Antibody replacements against an Agrococcus protein

An arginine stood out at the target site, projecting from a helix rich in basic residues toward the heavy chain's aspartates. Nearby tryptophans and a lysine-bearing strand faced the light chain. The target was the Agrococcus protein annotated as A3(2) glycogen metabolism cluster I, or possibly one domain of it: MQERSTNYGQIGITSQAEFERFIPRGFHLNEHRARIGHGRPRFDAAVAGLRTWQVQRLSGISVEVLPADAGDVYSPVIFDGDDVARGASYEKPTDYDATGAALLQPGDSAIQRIRVAGKQFQAPIRVISVLDEADSHTVTFGALEGHPEKGEERMRVTIGEDGAVHFELRVIWAPNAWWLRPTMPWFKRIQRKHHGRFMTALTKV

The starting binder was an antibody Fv: VH: EVQLVESGGGLVQPGGSLRLSCAASGFTFDDYIIHWVRQAPGKGLEWVASIDPDDGDTYYADSVKGRFTISADTSKNTAYLQMNSLRAEDTAVYYCARLDFDAFVLSDYWGQGTLVTVSS VL: DIQMTQSPSSLSASVGDRVTITCRASQSIFIFLAWYQQKPGKAPKLLIYSADTLQSGVPSRFSGSRSGTDFTLTISSLQPEDFATYYCQQLHLLPWTFGQGTKVEIK

Backbone model:
């Protein structure tokens, strides 16, 4: 998993100025914006949800996270009648939310498991970037090898001067699996359903 | 209790027109793609047309393109098939059905069918 | 268009027999295949979707399988109520084509 590459070439494209001019041939653009509440506490809760994979998890997607830099992992020494010594290692401290859940960081990977048509599909992704600003928080995900789609997904939470909190989704994608045809009517509906779930996920945090 | 009820079938001369209706209940109408599938007497099943009520996209079999028009009225939970320039080979029982996206199937629920007969 | 070649066109079997119906796609359709049962004068009923997933409420004697472009519906022990015509349908690419049907008659 950690050795998988992103499956598209224009990494970071969803945040480039005039990004629409740089969309590769054969890629599609989906953009959505929705109001998810009001006030700074609402913004903070939404950002915490975004940083703890709650957009995916509250959308019915199983997420197995593989943190970046997993090569150096602190292992406790366990004694049970025999000495079992493992090489001690130390990861960089991971940020946590108020409940103790690990916050996502650039370079973290995740296996998303999506149930469709009685079958489970794997959709591996990597956190490309996290941008933390006073009134805006943005996480960008890139698809990895093995994902049915290729491309990039940007999730952003904003708070305006009027206190309105918005969630924004920008996806630039193309088919990757041989069986995926974007012209199939049911695929468009399934994709639209999943994106709609993303747009309401953070209203639940 | 999901229900789909077709109506509007009957006898019509070649070149004539009919409008079929598919009244839906027991589910959120615009959450599903609605399909028309026909079966000529003693023959197999043939997909005819589909509509996605959410965005209005429509799809047609080549045998009916330009002659049939599928539409939906979400305020009435009803899909329609306007059939123009009817031919003898359009004689069939016409079923409406909904697509369950979790199943990737044409339909988990079907109406009872309505008979269209095109004859001189 | 993707052609679905279904065989046999008809068969006769006794209650308790194992029945196998085959459907071949003219090109790869991955898992996007459904099986339907239709009794005379009735609308079709979904049995199997995604090639091998049993629809809710369908008896477990029905099963589906896939090998490449070959798909099989199996009834492990035929019952009197299984007298019907069976259709496969591909749901990969438009037009969503059906097989020609297999009529199952009970001896």
């Amino acid at each position: 998993m950690q050795e998988r590459s992103t499956n598209y070439g224009q990494i970071g494209i969803t945040s480039q100025a005039e990004f629409e001019r740089f969309i590769p041939r054969g890629f599609h653009l989906n953009e959505h914006r929705a109001r998810i509440g009001h006030g700074r506490p609402r913004f903070d809760a939404a950002v915490a949800g975004l940083r703890t994979w709650q957009v995916q998890r509250l959308s019915g997607i199983s997420v197995e996270v593989l943190p970046a830099d997993a090569g150096d992992v602190y292992s406790p020494v366990i004694f049970d009648g025999d000495d079992v010594a493992r090489g001690a290692s130390y990861e960089k401290p991971t940020d946590y939310d108020a409940t103790g859940a690990a916050l996502l960081q650039p370079g973290d990977s995740a296996i998303q498991r999506i149930r469709v048509a009685g079958k489970q599909f794997q959709a591996p992704i990597r956190v490309i970037s996290v941008l933390d600003e006073a009134d805006s928080h943005t996480v960008t995900f890139g698809a990895l090898e093995g994902h049915p789609e290729k491309g990039e997904e940007r999730m952003r939470v904003t708070i305006g001067e009027d206190g309105a909190v918005h969630f924004e989704l920008r996806v630039i994608w193309a088919p990757n699996a041989w069986w995926l045809r974007p012209t199939m009517p049911w695929f468009k509906r399934i994709q639209r359903k999943h994106h709609g779930r993303f747009m309401t996920a953070l209203t639940k945090v | 209790e999901v229900q789909l009820v077709e109506s509007g079938g009957g006898l019509v001369q070649p070149g004539g027109s009919l409008r079929l209706s598919c009244a839906a209940s027991g589910f959120t109408f615009d959450d599903y793609i609605i399909h028309w599938v026909r079966q000529a007497p003693g023959k197999g099943l043939e997909w005819v047309a589909s509509i996605d009520p959410d965005d209005g996209d429509t799809y047609y079999a080549d045998s009916v393109k330009g002659r049939f028009t599928i539409s939906a009225d979400t305020s009435k939970n009803t899909a329609y098939l306007q059939m123009n320039s009817l031919r003898a080979e359009d004689t069939a029982v016409y079923y409406c059905a909904r697509l369950d996206f979790d199943a990737f199937v044409l339909s988990d629920y079907w109406g009872q069918g309505t008979l269209v007969t095109v004859s001189s | 268009d993707i052609q679905m070649t279904q065989s046999p066109s008809s068969l006769s079997a006794s209650v308790g027999d194992r029945v196998t119906i085959t459907c071949r796609a003219s090109q790869s359709i991955f898992i996007f295949l459904a099986w339907y049962q239709q009794k005379p004068g009735k609308a079709p009923k979904l049995l199997i979707y995604s090639a091998d997933t049993l629809q809710s409420g369908v008896p477990s004697r029905f099963s589906g399988s896939r090998s490449g472009t070959d798909f099989t519906l199996t009834i492990s022990s035929l019952q009197p109520e299984d007298f019907a015509t069976y259709y496969c349908q591909q749901l990969h690419l438009l037009p969503w084509t059906f097989g020609q049907g297999t009529k199952v008659e009970i001896k």

Every structure here was predicted, and each effect came from comparing computed interfaces, not from measurement. Binder residues carry H: or L: for the heavy or light chain, and target residues have no prefix. Numbering is sequential along each chain.

The first mutant combined L:S28I and L:T53Q. L:Ser28 in CDR-L1 had rested against Trp178, and L:Thr53 in CDR-L2 had hydrogen-bonded to Lys119. Predicted binding was greatly reduced. The antibody could not be placed reliably, so no contacts explained the loss or singled out either replacement.

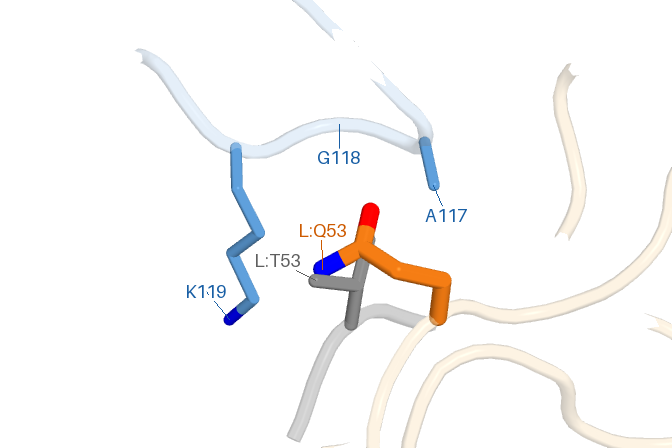
L:T53Q is shown beside Ala117, Gly118 and Lys119, with the old side chain gray, the new one orange and target residues blue. Each close-up shows one of several predicted models, with close polar atoms joined by dashes; a bond that most other predictions lack is treated as absent in the text.

The starting design remained the template, or running best, for H:D31L with H:D102M. The backbone of H:Asp31 in CDR-H1 had hydrogen-bonded to Arg189, while H:Asp102 in CDR-H3 had made a backbone hydrogen bond with Ala117 and a salt bridge with Lys193. The pair was predicted to be strongly deleterious. Leucine kept the backbone bond, but methionine only grazed Ala117 and Lys193, and H:Asp55 lost its bridge to Lys188. Removing negative charge opposite a basic helix was a plausible cause.

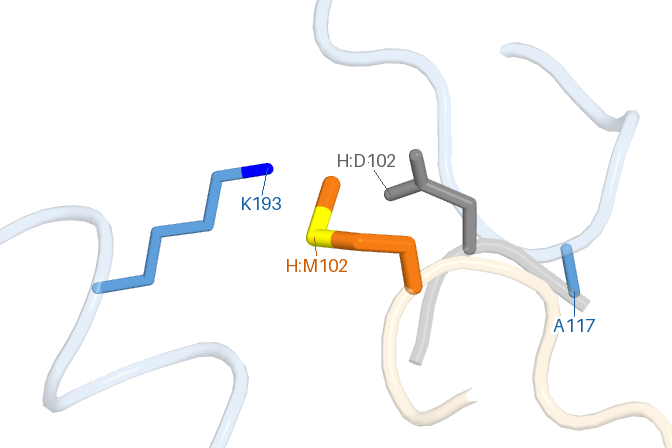
H:D102M is shown with Ala117 and Lys193.

L:S28L changed only the serine lying against Trp178. It was predicted to be very harmful, and no dependable complex emerged. Since the isoleucine mutant had behaved similarly, this position may have had little room for a branched hydrophobic side chain.

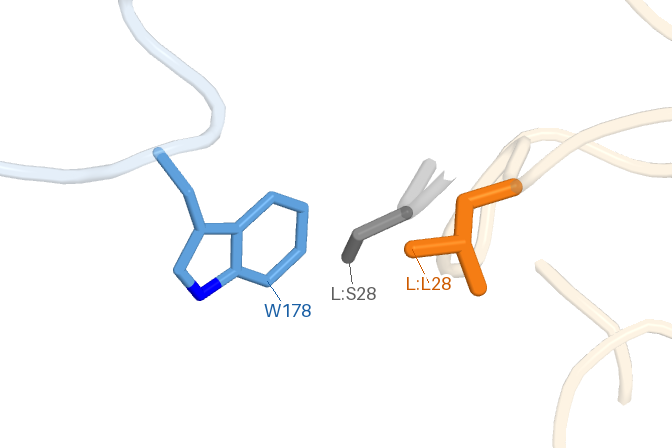
L:S28L is shown beside Trp178.

Next came L:T53N with L:H92F. The threonine had bonded to Lys119, and L:His92 in CDR-L3 had hydrogen-bonded to the Trp179 backbone and touched Met184. Predicted binding was improved, and this mutant became the template. Asparagine kept the Lys119 bond and added one to the Gly118 backbone, while phenylalanine settled among Trp178, Trp179, Pro182 and Thr183. Either the added hydrogen bond or the broader nonpolar packing could have supplied the gain.

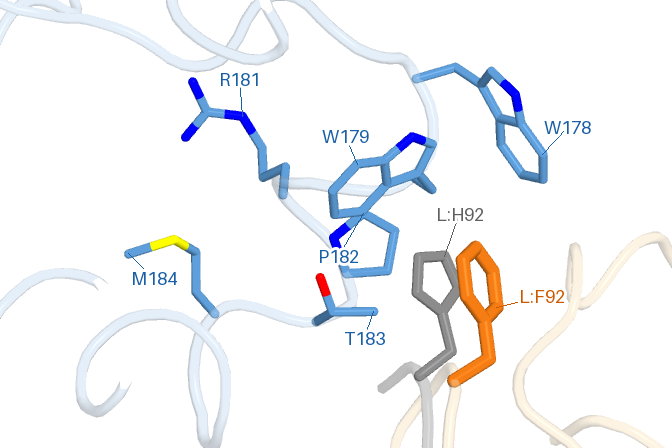
L:H92F is shown with Trp178, Trp179, Arg181, Pro182, Thr183 and Met184.

L:F92D put an acid where that ring had met the tryptophans and the adjoining loop. Predicted binding was sharply reduced. Aspartate formed a salt bridge with Arg181 but gave up the ring's contacts, and L:Phe32 left Thr183. The charge pair apparently could not repay the lost packing.

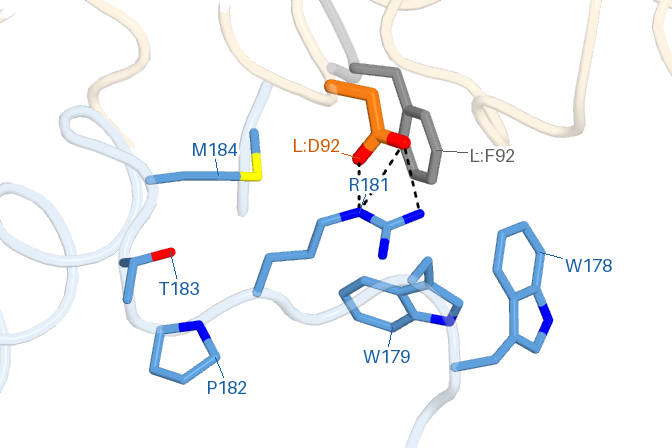
L:F92D is shown with Trp178, Trp179 and the stretch from Arg181 to Met184.

H:F104G removed a CDR-H3 ring. It had lain against Val116, Ala117, Trp186 and Ile190 at the start, but in the current template it only brushed Arg115, Ala117 and Gly118. The replacement was predicted to be beneficial and was carried forward. Glycine made a backbone-to-backbone hydrogen bond with Gly118, H:Asp100 gained a salt bridge to Arg189, and H:Phe101 traded contact with Arg189 for Ala117. Removing the ring probably let the loop reseat, outweighing the loss of the H:Asp102 bridge to Lys193 and the L:Phe32 contact with Trp186.

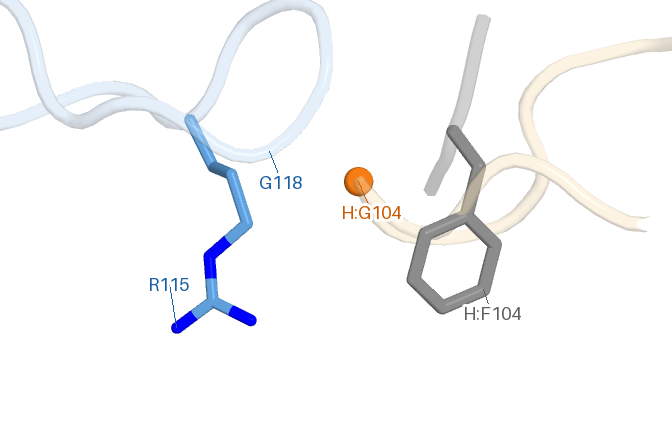
H:F104G is shown near Arg115 and Gly118, with the old binder superimposed on the new pose.

The new template received H:I33M and H:V105T. H:Ile33 in CDR-H1 had leaned on Trp186 and Arg189, whereas H:Val105 in CDR-H3 had no consistent target contact. The pair was predicted to be neutral and was not kept. Methionine touched the same residues as isoleucine, and threonine stayed off the interface, suggesting that another nonpolar side chain could serve at H:33.

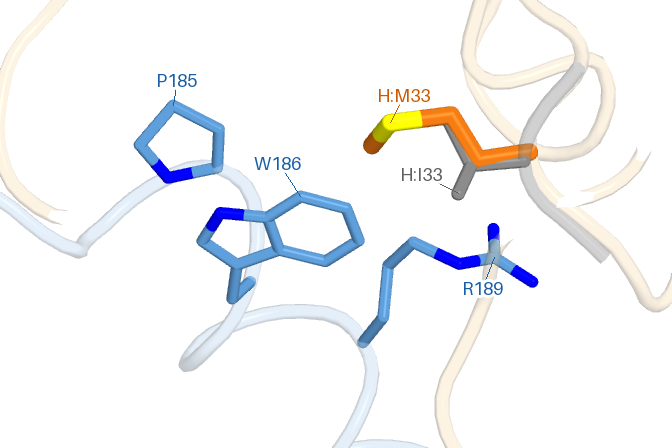
H:I33M is shown with Pro185, Trp186 and Arg189.

Another mutant paired H:D52N with L:F30W. H:Asp52 in CDR-H2 had formed salt bridges with Lys188, Arg189 and Arg192, and L:Phe30 in CDR-L1 had nestled against Phe121, Trp178 and Trp179. Predicted binding was much reduced. Tryptophan retained those aromatic neighbours, but asparagine hardly reached Arg189 and Arg192, and the H:Asp100 bridge disappeared. Lost charge seemed the likelier cause, although neither replacement was tried alone.

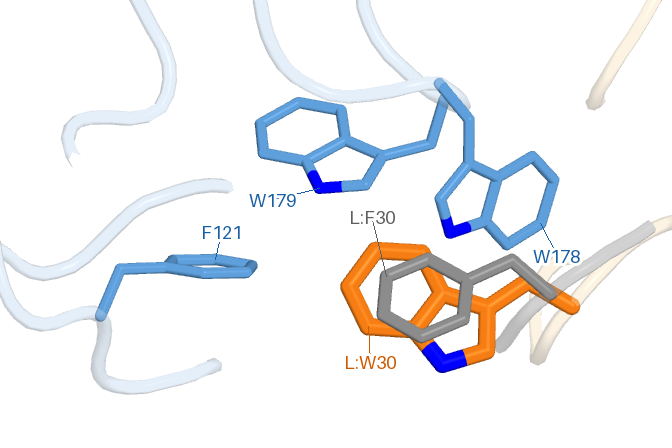
L:F30W is shown among Phe121, Trp178 and Trp179.

H:D102E and L:D52E each lengthened an acid. H:Asp102 had by now only skimmed Lys193, while L:Asp52 in CDR-L2 had held a salt bridge with Lys119. Together they were predicted to be harmful. H:Glu102 contacted Lys193 and paired with Arg197, but L:Glu52 had no steady partner, and H:Asp100 released Arg189. Charge was conserved, so the placement of the carboxylates presumably mattered.

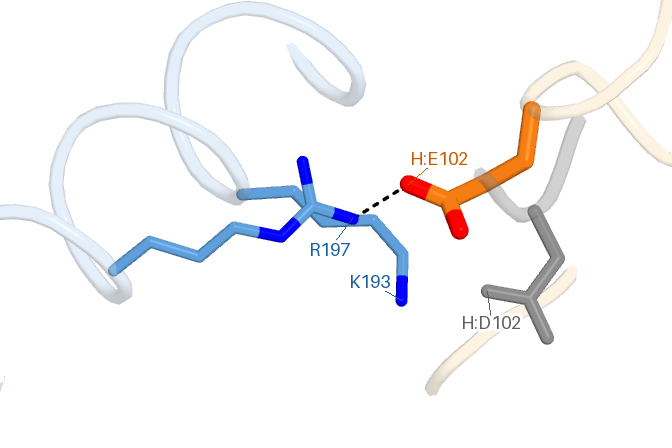
H:D102E is shown with Lys193 and Arg197.

L:F92Y added a hydroxyl to the ring seated among Trp178, Trp179, Pro182 and Thr183. This was predicted to be strongly deleterious. Tyrosine hydrogen-bonded to the Trp179 backbone and touched Met184, much as the original histidine had. It still lay against Trp179 but left the other three residues. Satisfying the polar group may have drawn the ring out of the seat that phenylalanine occupied.

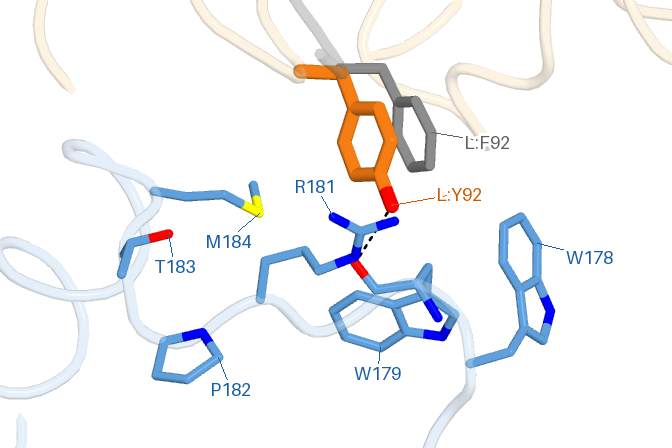
L:F92Y is shown beside Trp178, Trp179 and residues Arg181 through Met184.

L:F32S shrank a CDR-L1 residue that had contacted Ala117, Trp179 and Thr183. Predicted binding was greatly reduced, and the complex was too uncertain to interpret. The ring had spanned separate segments of the target, a role for which serine was probably too small.

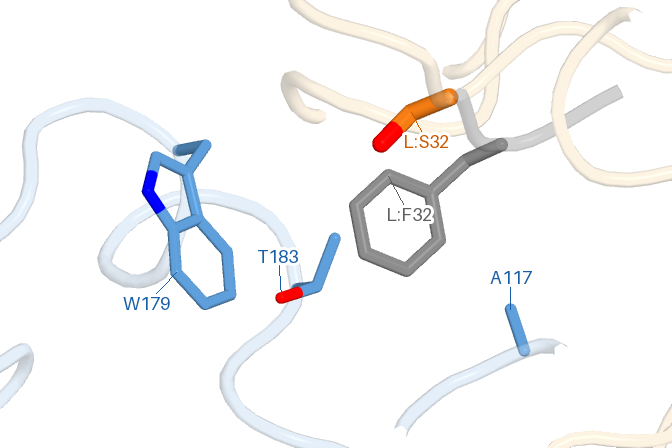
L:F32S is shown with Ala117, Trp179 and Thr183.

H:I33M then returned alongside the reversion H:G104F. Isoleucine had touched Trp186 and Arg189, and glycine had bonded to the Gly118 backbone. The mutant was predicted to be deleterious. Methionine only grazed Pro185. The restored ring lay against Ala117, Trp186 and Ile190, but the Gly118 bond and the H:Asp100 bridge were gone. The earlier single replacement at H:104 pointed to the ring as the likely cause, despite its added packing.

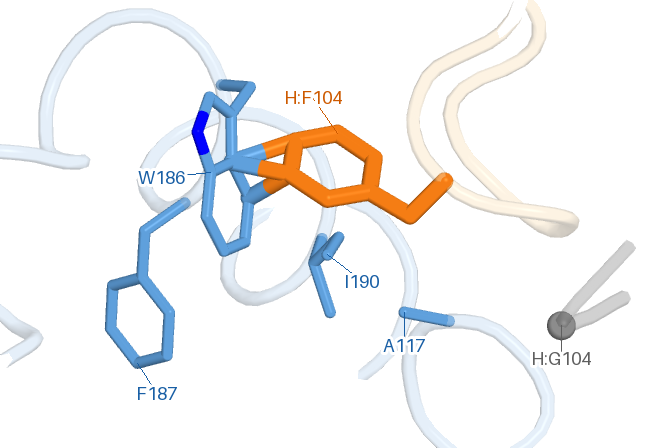
H:G104F is shown with Ala117, Trp186, Phe187 and Ile190, with the old binder overlaid on the new pose.

H:D102R with H:G104T reversed a charge at the edge of Lys193 and gave a side chain to the glycine bonded to Gly118. The combination was predicted to be very harmful. Arginine scarcely met Arg189, threonine found no stable contact, and H:Asp31 lost its bond to Arg189. Repulsion from the basic helix, crowding of the loop, or both could have been responsible.

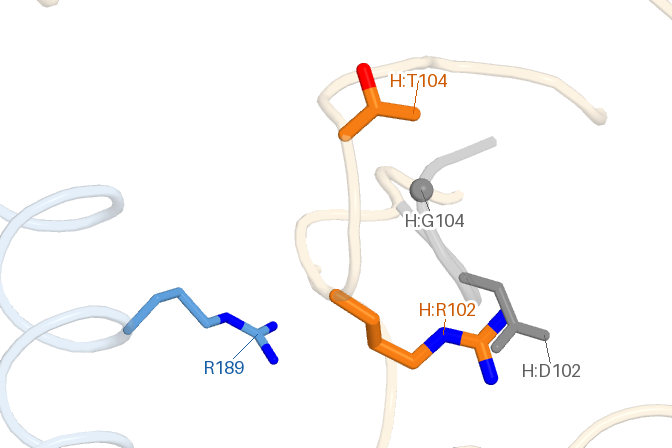
H:G104T and H:D102R are shown with Arg189, with the old binder fitted onto the new pose.

H:I33K placed a positive charge where isoleucine had rested on Trp186 and Arg189. Predicted binding was severely reduced. No trustworthy arrangement was found, but methionine had been tolerated here, which suggested that the trouble was charge beside Arg189 more than length.

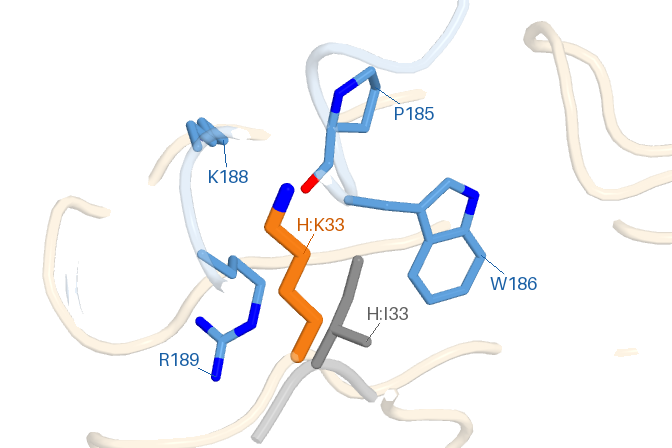
H:I33K is shown with Pro185, Trp186, Lys188 and Arg189, with the mutant superimposed on the template's pose.

The best design overall carried L:T53N, L:H92F and H:F104G. Its interface was modelled with confidence, and its predicted binding was greatly improved over the start: VH: EVQLVESGGGLVQPGGSLRLSCAASGFTFDDYIIHWVRQAPGKGLEWVASIDPDDGDTYYADSVKGRFTISADTSKNTAYLQMNSLRAEDTAVYYCARLDFDAGVLSDYWGQGTLVTVSS VL: DIQMTQSPSSLSASVGDRVTITCRASQSIFIFLAWYQQKPGKAPKLLIYSADNLQSGVPSRFSGSRSGTDFTLTISSLQPEDFATYYCQQLFLLPWTFGQGTKVEIK

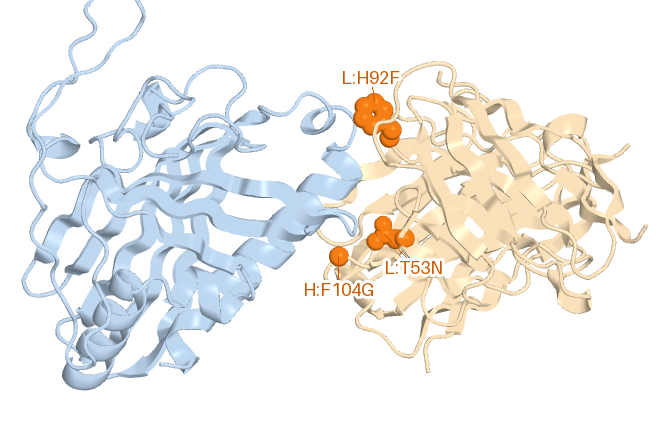
The final complex is shown with the target pale blue, the binder pale orange and the side chains differing from the start as orange spheres.

On the heavy chain, the predictions favored acids facing the basic helix, with aspartates at H:52, H:54, H:55, H:57 and H:100 engaging Lys188, Arg189 and Arg192. They also favored a nonpolar residue at H:33 against Trp186, and glycine at H:104, where the backbone met Gly118. On the light chain, phenylalanines at L:30, L:32 and L:92 covered the patch around Trp179, with single replacements supporting the latter two. A small serine suited L:28, while L:Asp52 and L:Asn53 held Lys119.

The predictions argued against leucine at L:28, loss of the ring at L:32, charge or a hydroxyl at L:92, lysine at H:33 and bulk at H:104. Removing, reversing or lengthening the interface acids also looked unfavorable, although that evidence came only from paired replacements.